# Side-chain preferences of a nanobody against a bacterial ABM domain

The target, a bacterial ABM domain-containing protein, presents a largely helical site where small alanine and threonine side chains lie among glutamates and asparagines. A binder must cover the nonpolar surface while accommodating polar groups that are costly to remove from water. All structures and binding changes described here are computational predictions, not experimental observations.

Target sequence: MIDLDRLPKEGPITLIATFTARPGQAEQVATLLAGLAENVRRESGNLAFDCYRRHDDEHAFVVYEIYQDRAAFAEHVGAEYGATFNAALNELIVEPHSMLTFLGPLAAPDIEAVQ

Starting nanobody (VHH): EVQLVESGGGLVQPGGSLTLSCAASGSTSGIAVMAWYRQAPGKKRELVAGIARGGKADYMDSVKGRFTISRDNAKNSVYLQMNSLRAEDTAVYYCAAHVPVDGSPLNFRSYWGQGTLVTVSS

Structure prediction before any mutation:
């Protein structure tokens, strides 16, 4: 559940999205994700959209995402291609929807501006 | 609470055209995405095209340039214009309506039509 008001007011929004394809659906999920990635990477406020399968489970997907700020993330979640992706994805995965984990930096100031 | 009625399927020659229609009724104000999926024999159901309330459409790569999805929000209807049909487009086509759960951008309840058969055959 996304509550934008609980995200940092300033600075980048960093998150991991995870979801697990049902048996026989891993390639369709990969195809849908590739299509989404093309759209997301064109967002001016998207700084990273890096897609992975877990090495130990090819049905398990991990997406590492960075948005410039809270407004950029809000624009991202409002994008209609994201709605079509999420609606279709939910028919193919074991989770009810993509599971989002928002991340805060542990590091000192020299971890900045990821491109 | 959403009912979907599909029409327009049939037999068509390769290179031909068909228009599929789907009308939604019931609790339609919450429908964020309407979409067409298809399922060929022995295959998993796959997204063909989806369209959001604001008109933004997306397509699977194999149908881009050949299929066009459109939506009439006043009639709660979605259409799929299929041109340049190929044998591999043969499938049962399902209309779907996706309604956000609690306003979530991630979670949707999905409603499905009964399907309409499209056969592309010489």
């Amino acid at each position: 559940m996304i509550d934008l008001d609980r995200l940092p007011k300033e600075g980048p929004i960093t998150l991991i999205a995870t979801f697990t394809a049902r048996p026989g659906q891993a390639e369709q999920v990969a195809t849908l994700l590739a299509g989404l990635a093309e759209n997301v990477r064109r967002e001016s406020g998207n700084l990273a959209f890096d897609c992975y399968r877990r090495h130990d489970d090819e049905h398990a997907f991990v997406v590492y995402e960075i948005y410039q700020d809270r407004a950029a993330f809000a624009e991202h979640v409002g994008a209609e291609y994201g709605a079509t992706f999420n609606a279709a994805l939910n028919e193919l995965i074991v989770e009810p929807h993509s599971m989002l984990t928002f991340l805060g930096p542990l590091a000192a100031p020299d971890i900045e501006a990821v491109q | 609470e959403v009912q979907l009625v599909e029409s327009g399927g049939g037999l068509v020659q390769p290179g031909g055209s068909l228009t599929l229609s789907c009308a939604a009724s019931g609790s339609t104000s919450g429908i964020a995405v309407m979409a067409w999926y298809r399922q060929a024999p022995g295959k998993k159901r796959e997204l063909v095209a989806g369209i959001a309330r604001g008109g933004k459409a997306d397509y699977m790569d194999s149908v881009k340039g050949r299929f066009t999805i459109s939506r009439d929000n006043a009639k709660n209807s979605v259409y799929l214009q299929m041109n340049s049909l190929r044998a591999e487009d043969t499938a049962v086509y399902y209309c779907a309506a996706h309604v956000p759960v609690d306003g979530s951008p991630l979670n949707f309840r999905s409603y499905w039509g009964q399907g309409t058969l499209v056969t592309v055959s010489s």

Residues are numbered sequentially along each chain, not by an antibody scheme. Each design is built from and compared with the incumbent, the best design so far.

## Contacts along the helical face

G50E introduces a carboxylate at binder Gly50, a CDR2 residue that only grazes target Thr84. The predicted affinity comes out far behind the incumbent's. No reliable bound pose emerges, so the cause is uncertain, but glutamate may be too large and too polar to sit against the helix.

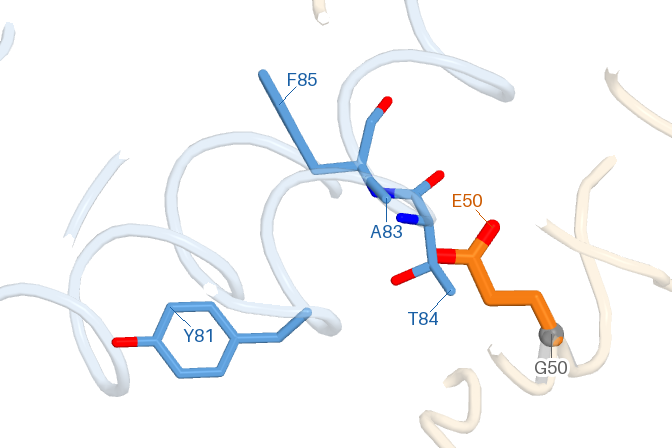
G50E is overlaid on the incumbent's pose near target Tyr81, Ala83, Thr84 and Phe85, with the old side chain gray, the new one orange and target residues blue. Dashes in these pictures mark polar contacts in a single prediction; a bond that most other predictions lack is treated as absent in the text.

F108G removes the CDR3 ring that rests on target Ala83, Asn86 and Ala87. Should it be adopted, the target is expected to be held much more weakly. The design cannot be placed with confidence. Glycine probably leaves this patch uncovered and makes the loop more flexible.

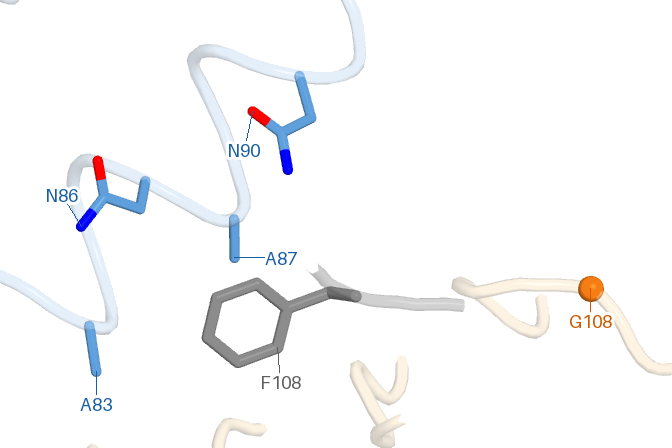
F108G is overlaid on the incumbent's pose near target Ala83, Asn86, Ala87 and Asn90.

V33H substitutes an imidazole for the CDR1 valine that lies against target Ala83 and Thr84. Modelled affinity decreases sharply relative to the incumbent. There is no dependable pose to inspect, although a polar ring plausibly fits poorly where a compact hydrocarbon meets the target's methyl groups.

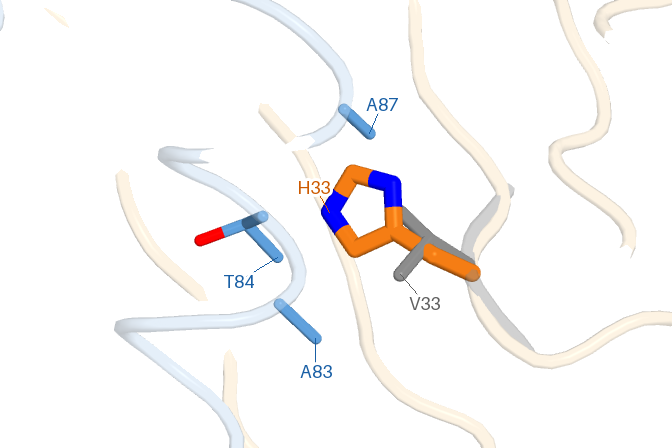
V33H is overlaid on the incumbent's pose near target Ala83, Thr84 and Ala87.

H98W enlarges the CDR3 histidine that contacts target Ala87. Carrying it, the binder is predicted to attach far less firmly. Its position on the target is unresolved, and the indole may need more room than the helix leaves.

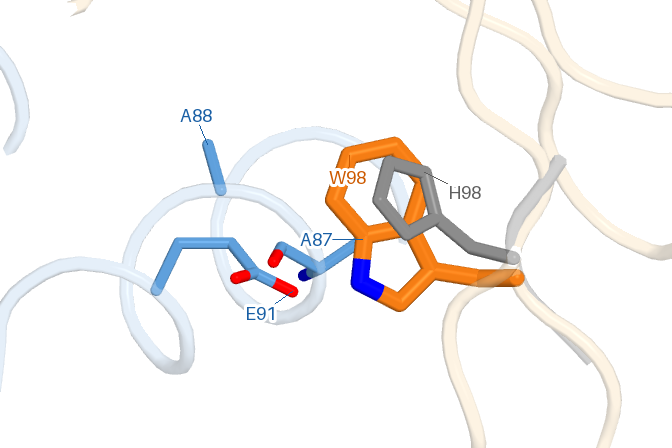
H98W is overlaid on the incumbent's pose near target Ala87, Ala88 and Glu91.

V33Y puts a phenol in place of the binder valine over target Ala83 and Thr84. Predicted binding is down by a large margin. As with histidine, no credible pose results, which suggests that this position lacks space for a ring. The starting design remains the incumbent.

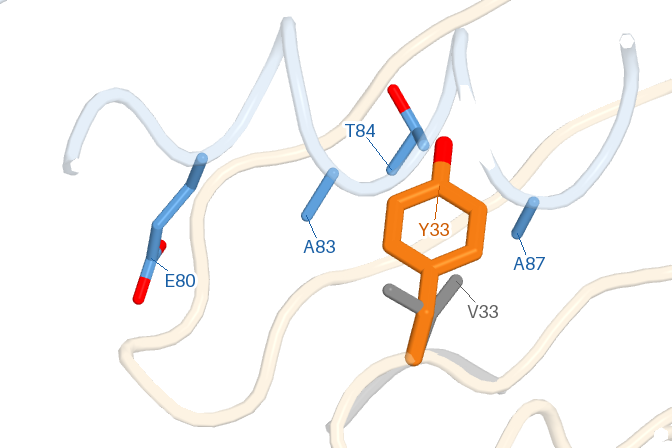
V33Y is overlaid on the incumbent's pose near target Glu80, Ala83, Thr84 and Ala87.

## CDR3 beside the target's loops and strand

L106I shifts the branch point of a binder side chain that touches target Ile2, His97 and Leu100, while its backbone hydrogen-bonds to Asn90. Engineered into the incumbent, the mutation tightens predicted binding and is carried forward. Ile106 keeps the hydrogen bond and the His97 and Leu100 contacts but trades Ile2 for target Asn86, and binder Pro105 picks up Ile2. Because the two side chains are isomers, the gain likely reflects shape.

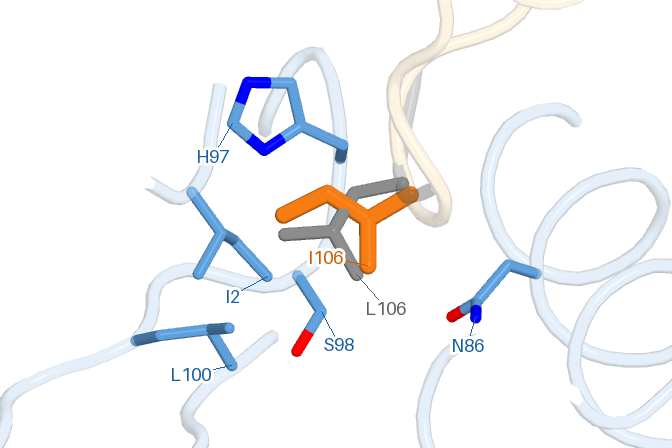
L106I is shown with target Ile2, Asn86, His97, Ser98 and Leu100.

## CDR2 and CDR1 around target Glu80 and Thr84

G54R and S104N are made together. Binder Gly54 forms a backbone hydrogen bond to target Glu80, and Ser104 in CDR3 lightly brushes target Met1. The pair comes out behind the incumbent in computed affinity. Arg54 retains the bond and, along with binder Lys56, now leans on Glu80, while Asn104 stays at the edge of Met1. These contacts do not explain the loss, and neither mutation can be singled out.

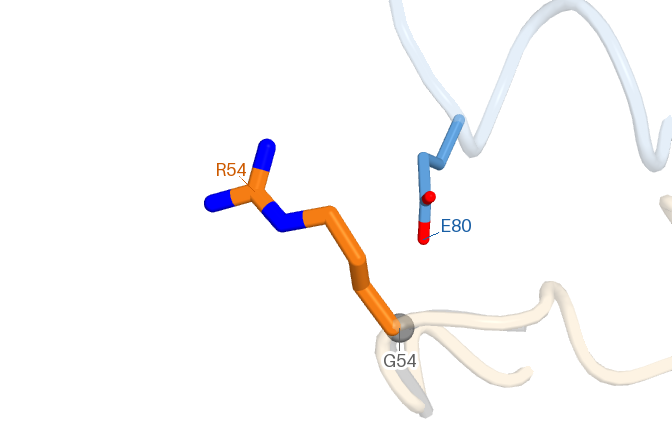
G54R is shown with target Glu80.

G54K alone places a different cation at the binder glycine bonded to target Glu80. With this mutation, the target is expected to be held about equally tightly, and the incumbent stays. Lys54 preserves the backbone bond and lies against Glu80 without forming a salt bridge. An opposite charge nearby apparently adds little, perhaps because water screens it.

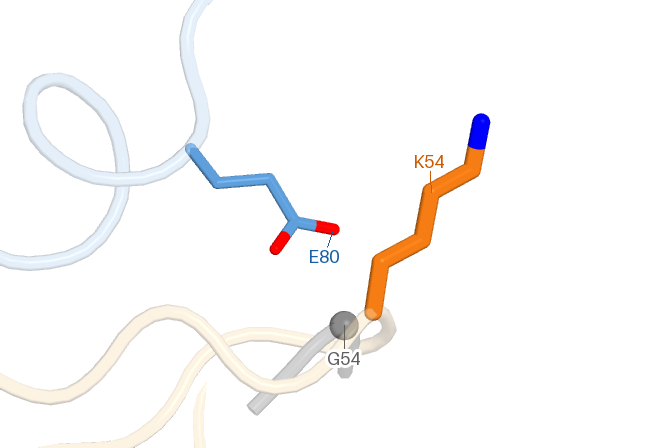
G54K is shown with target Glu80.

K56F and D58P together replace charged CDR2 residues: Lys56, which contacts target Tyr81, and Asp58, which contacts target Thr84. Predicted affinity increases, and this design becomes the incumbent. Phe56 spans target Glu80 and Tyr81, and Pro58 remains on Thr84, although binder Arg45 loses a backbone hydrogen bond to target Gln25. The ring may offer broader packing and the proline may stiffen the backbone, but their contributions cannot be separated.

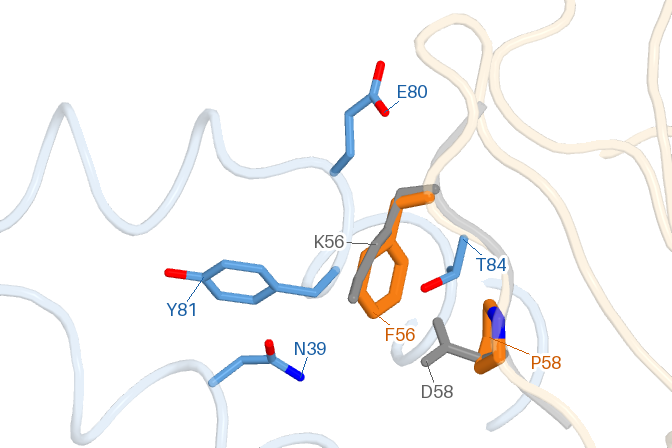
K56F and D58P are shown with target Asn39, Glu80, Tyr81 and Thr84.

I51L alters a CDR2 residue in marginal contact with target Thr84. The binder is modelled to attach with similar firmness, so Ile51 is retained. Leu51 makes no persistent target contact. Binder Arg45 and Gly55 gain backbone hydrogen bonds to target Gln25 and Glu80, respectively, while Arg45 loses its salt bridge to target Glu91. These shifts may offset one another.

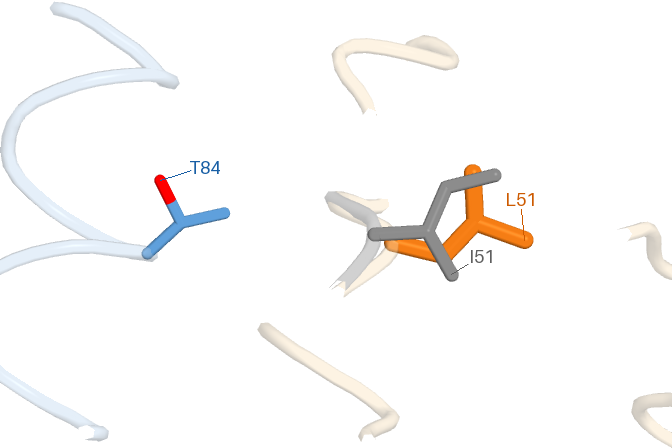
I51L is shown with target Thr84.

R53G removes a binder arginine that scarcely reaches target Glu80. Predicted binding is essentially flat, and the incumbent stands. Gly53 is just as peripheral, suggesting that the arginine's charge contributes little.

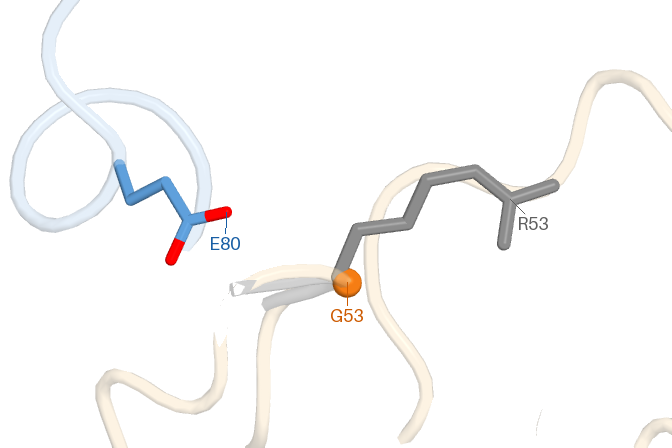
R53G is shown with target Glu80.

V33T and F56H add polarity at binder Val33, which now covers target Ala83, Thr84 and Ala87, and at binder Phe56, which covers Glu80 and Tyr81. Together they greatly loosen computed binding. Thr33 loses Ala87 and His56 loses Glu80. In the framework, Lys44 leaves target Gln25, Arg45 gains a backbone hydrogen bond to it, and Leu47 meets target Leu32. Poorer nonpolar packing is a plausible cause, though either mutation could dominate.

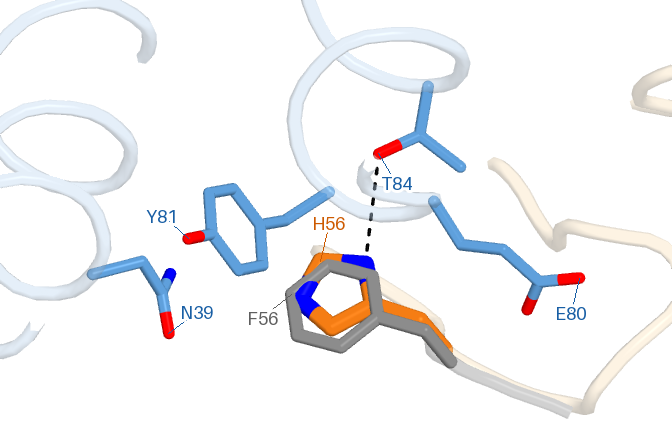
F56H is shown with target Asn39, Glu80, Tyr81 and Thr84.

F56Y adds a hydroxyl to the binder ring over target Glu80 and Tyr81. Its predicted affinity comes out about even with the incumbent's, and Phe56 is kept. Tyr56 maintains that packing, reaches target Thr84, hydrogen-bonds to Asn39 and makes a backbone hydrogen bond to Glu80. The added interactions may only repay the cost of stripping water from the polar groups.

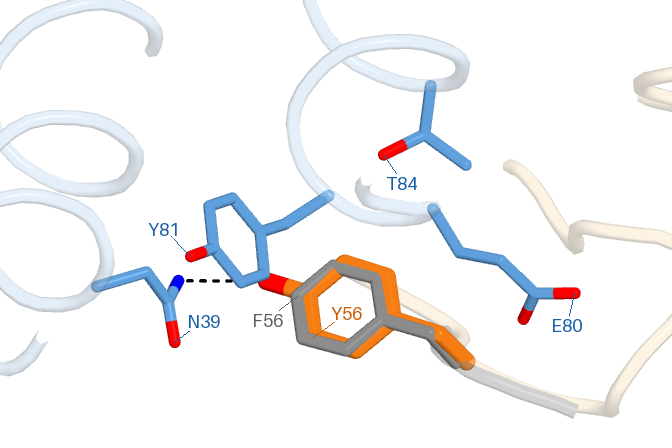
F56Y is shown with target Asn39, Glu80, Tyr81 and Thr84.

## CDR3 from target Val77 to Glu91

S110G removes the binder hydroxyl that hydrogen-bonds to target Glu91. Should it be adopted, the target is predicted to be held about as tightly, so the incumbent is unchanged. Gly110 only skims Glu91, and the salt bridge from binder Arg45 also disappears. These polar links therefore seem to supply little net energy.

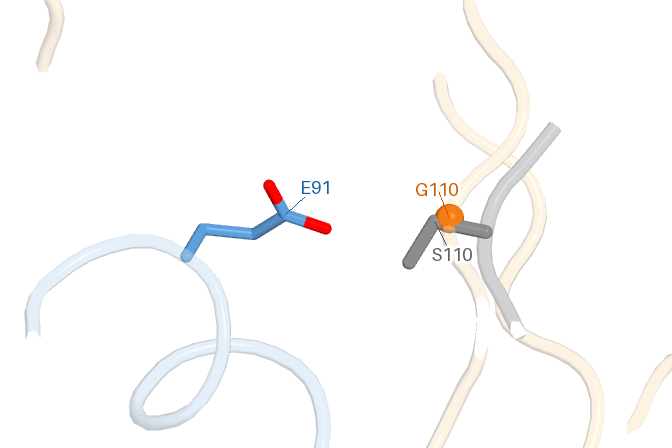
S110G is shown with target Glu91.

P105Y replaces the binder proline that sits against target Ile2 and Val77 and makes a backbone hydrogen bond to Asn86. Modelled affinity roughly matches the incumbent's, and Pro105 stays. Tyr105 keeps the bond but packs against target Gly78, Ala79 and Ala83 instead. Binder Ile106 loses contact with Asn86, and Arg45 loses its salt bridge. The new packing may compensate for what is given up.

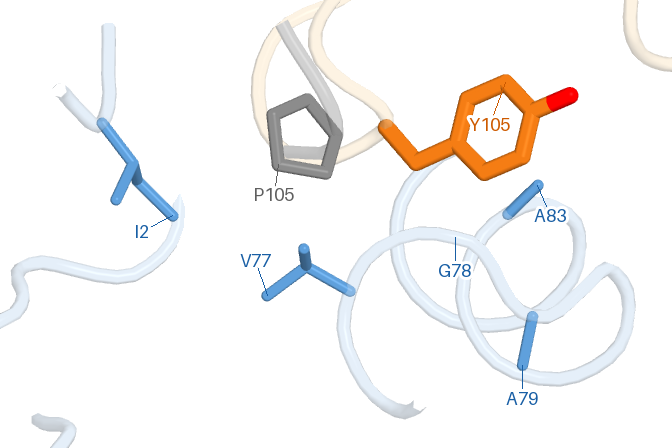
P105Y is shown with target Ile2, Val77, Gly78, Ala79 and Ala83.

H98L puts an aliphatic group in place of the binder histidine, which in the incumbent touches target Ala87 and Glu91. Carrying it, the binder is expected to attach less firmly. Leu98 retains only Ala87. Binder Lys44 loses target Gln25 and Leu47 loses its backbone hydrogen bond to target Gln28, while Gly55 gains one to Glu80. Taken with H98W, this suggests that a modest polar ring suits the boundary between alanine and glutamate.

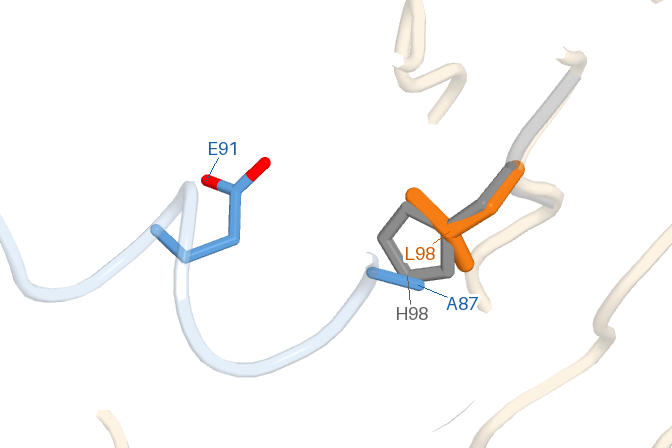
H98L is shown with target Ala87 and Glu91.

## The interface as a whole

The best design carries L106I, K56F and D58P, and its predicted binding is far better than that of the start. Its interface is modelled with confidence.

Final sequence: EVQLVESGGGLVQPGGSLTLSCAASGSTSGIAVMAWYRQAPGKKRELVAGIARGGFAPYMDSVKGRFTISRDNAKNSVYLQMNSLRAEDTAVYYCAAHVPVDGSPINFRSYWGQGTLVTVSS

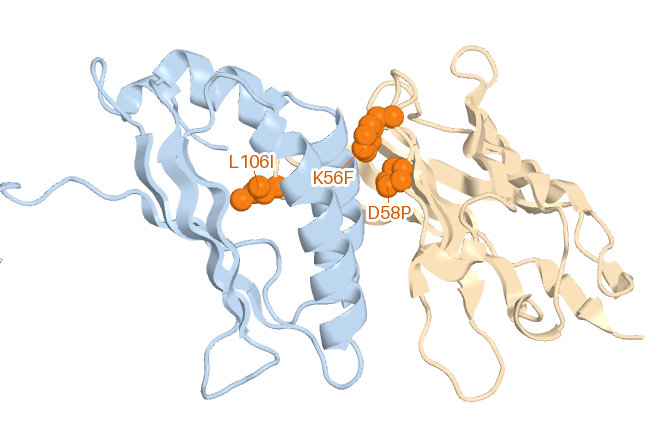
The final complex shows the target in pale blue and the binder in pale orange, with side chains that differ from the start as orange spheres.

The predictions favor close coverage of target Ala83, Thr84 and Ala87 by a compact nonpolar Val33, an aromatic Phe108 and a moderately sized His98 on the binder, with Gly50 leaving room beside the helix. Around this core, they prefer isoleucine to leucine at binder position 106. They also favor phenylalanine or tyrosine at position 56, over target Glu80 and Tyr81, in combination with Pro58.

Binder positions 51, 53, 105 and 110 tolerate the mutations tried, and added positive charge at position 54 brings no predicted benefit. The changes to avoid are rings at position 33, glutamate at 50, tryptophan or leucine at 98, loss of the ring at 108, and the pairs V33T with F56H and G54R with S104N. Overall, the predictions favor side chains that fit the helical surface over additional charges or hydrogen bonds.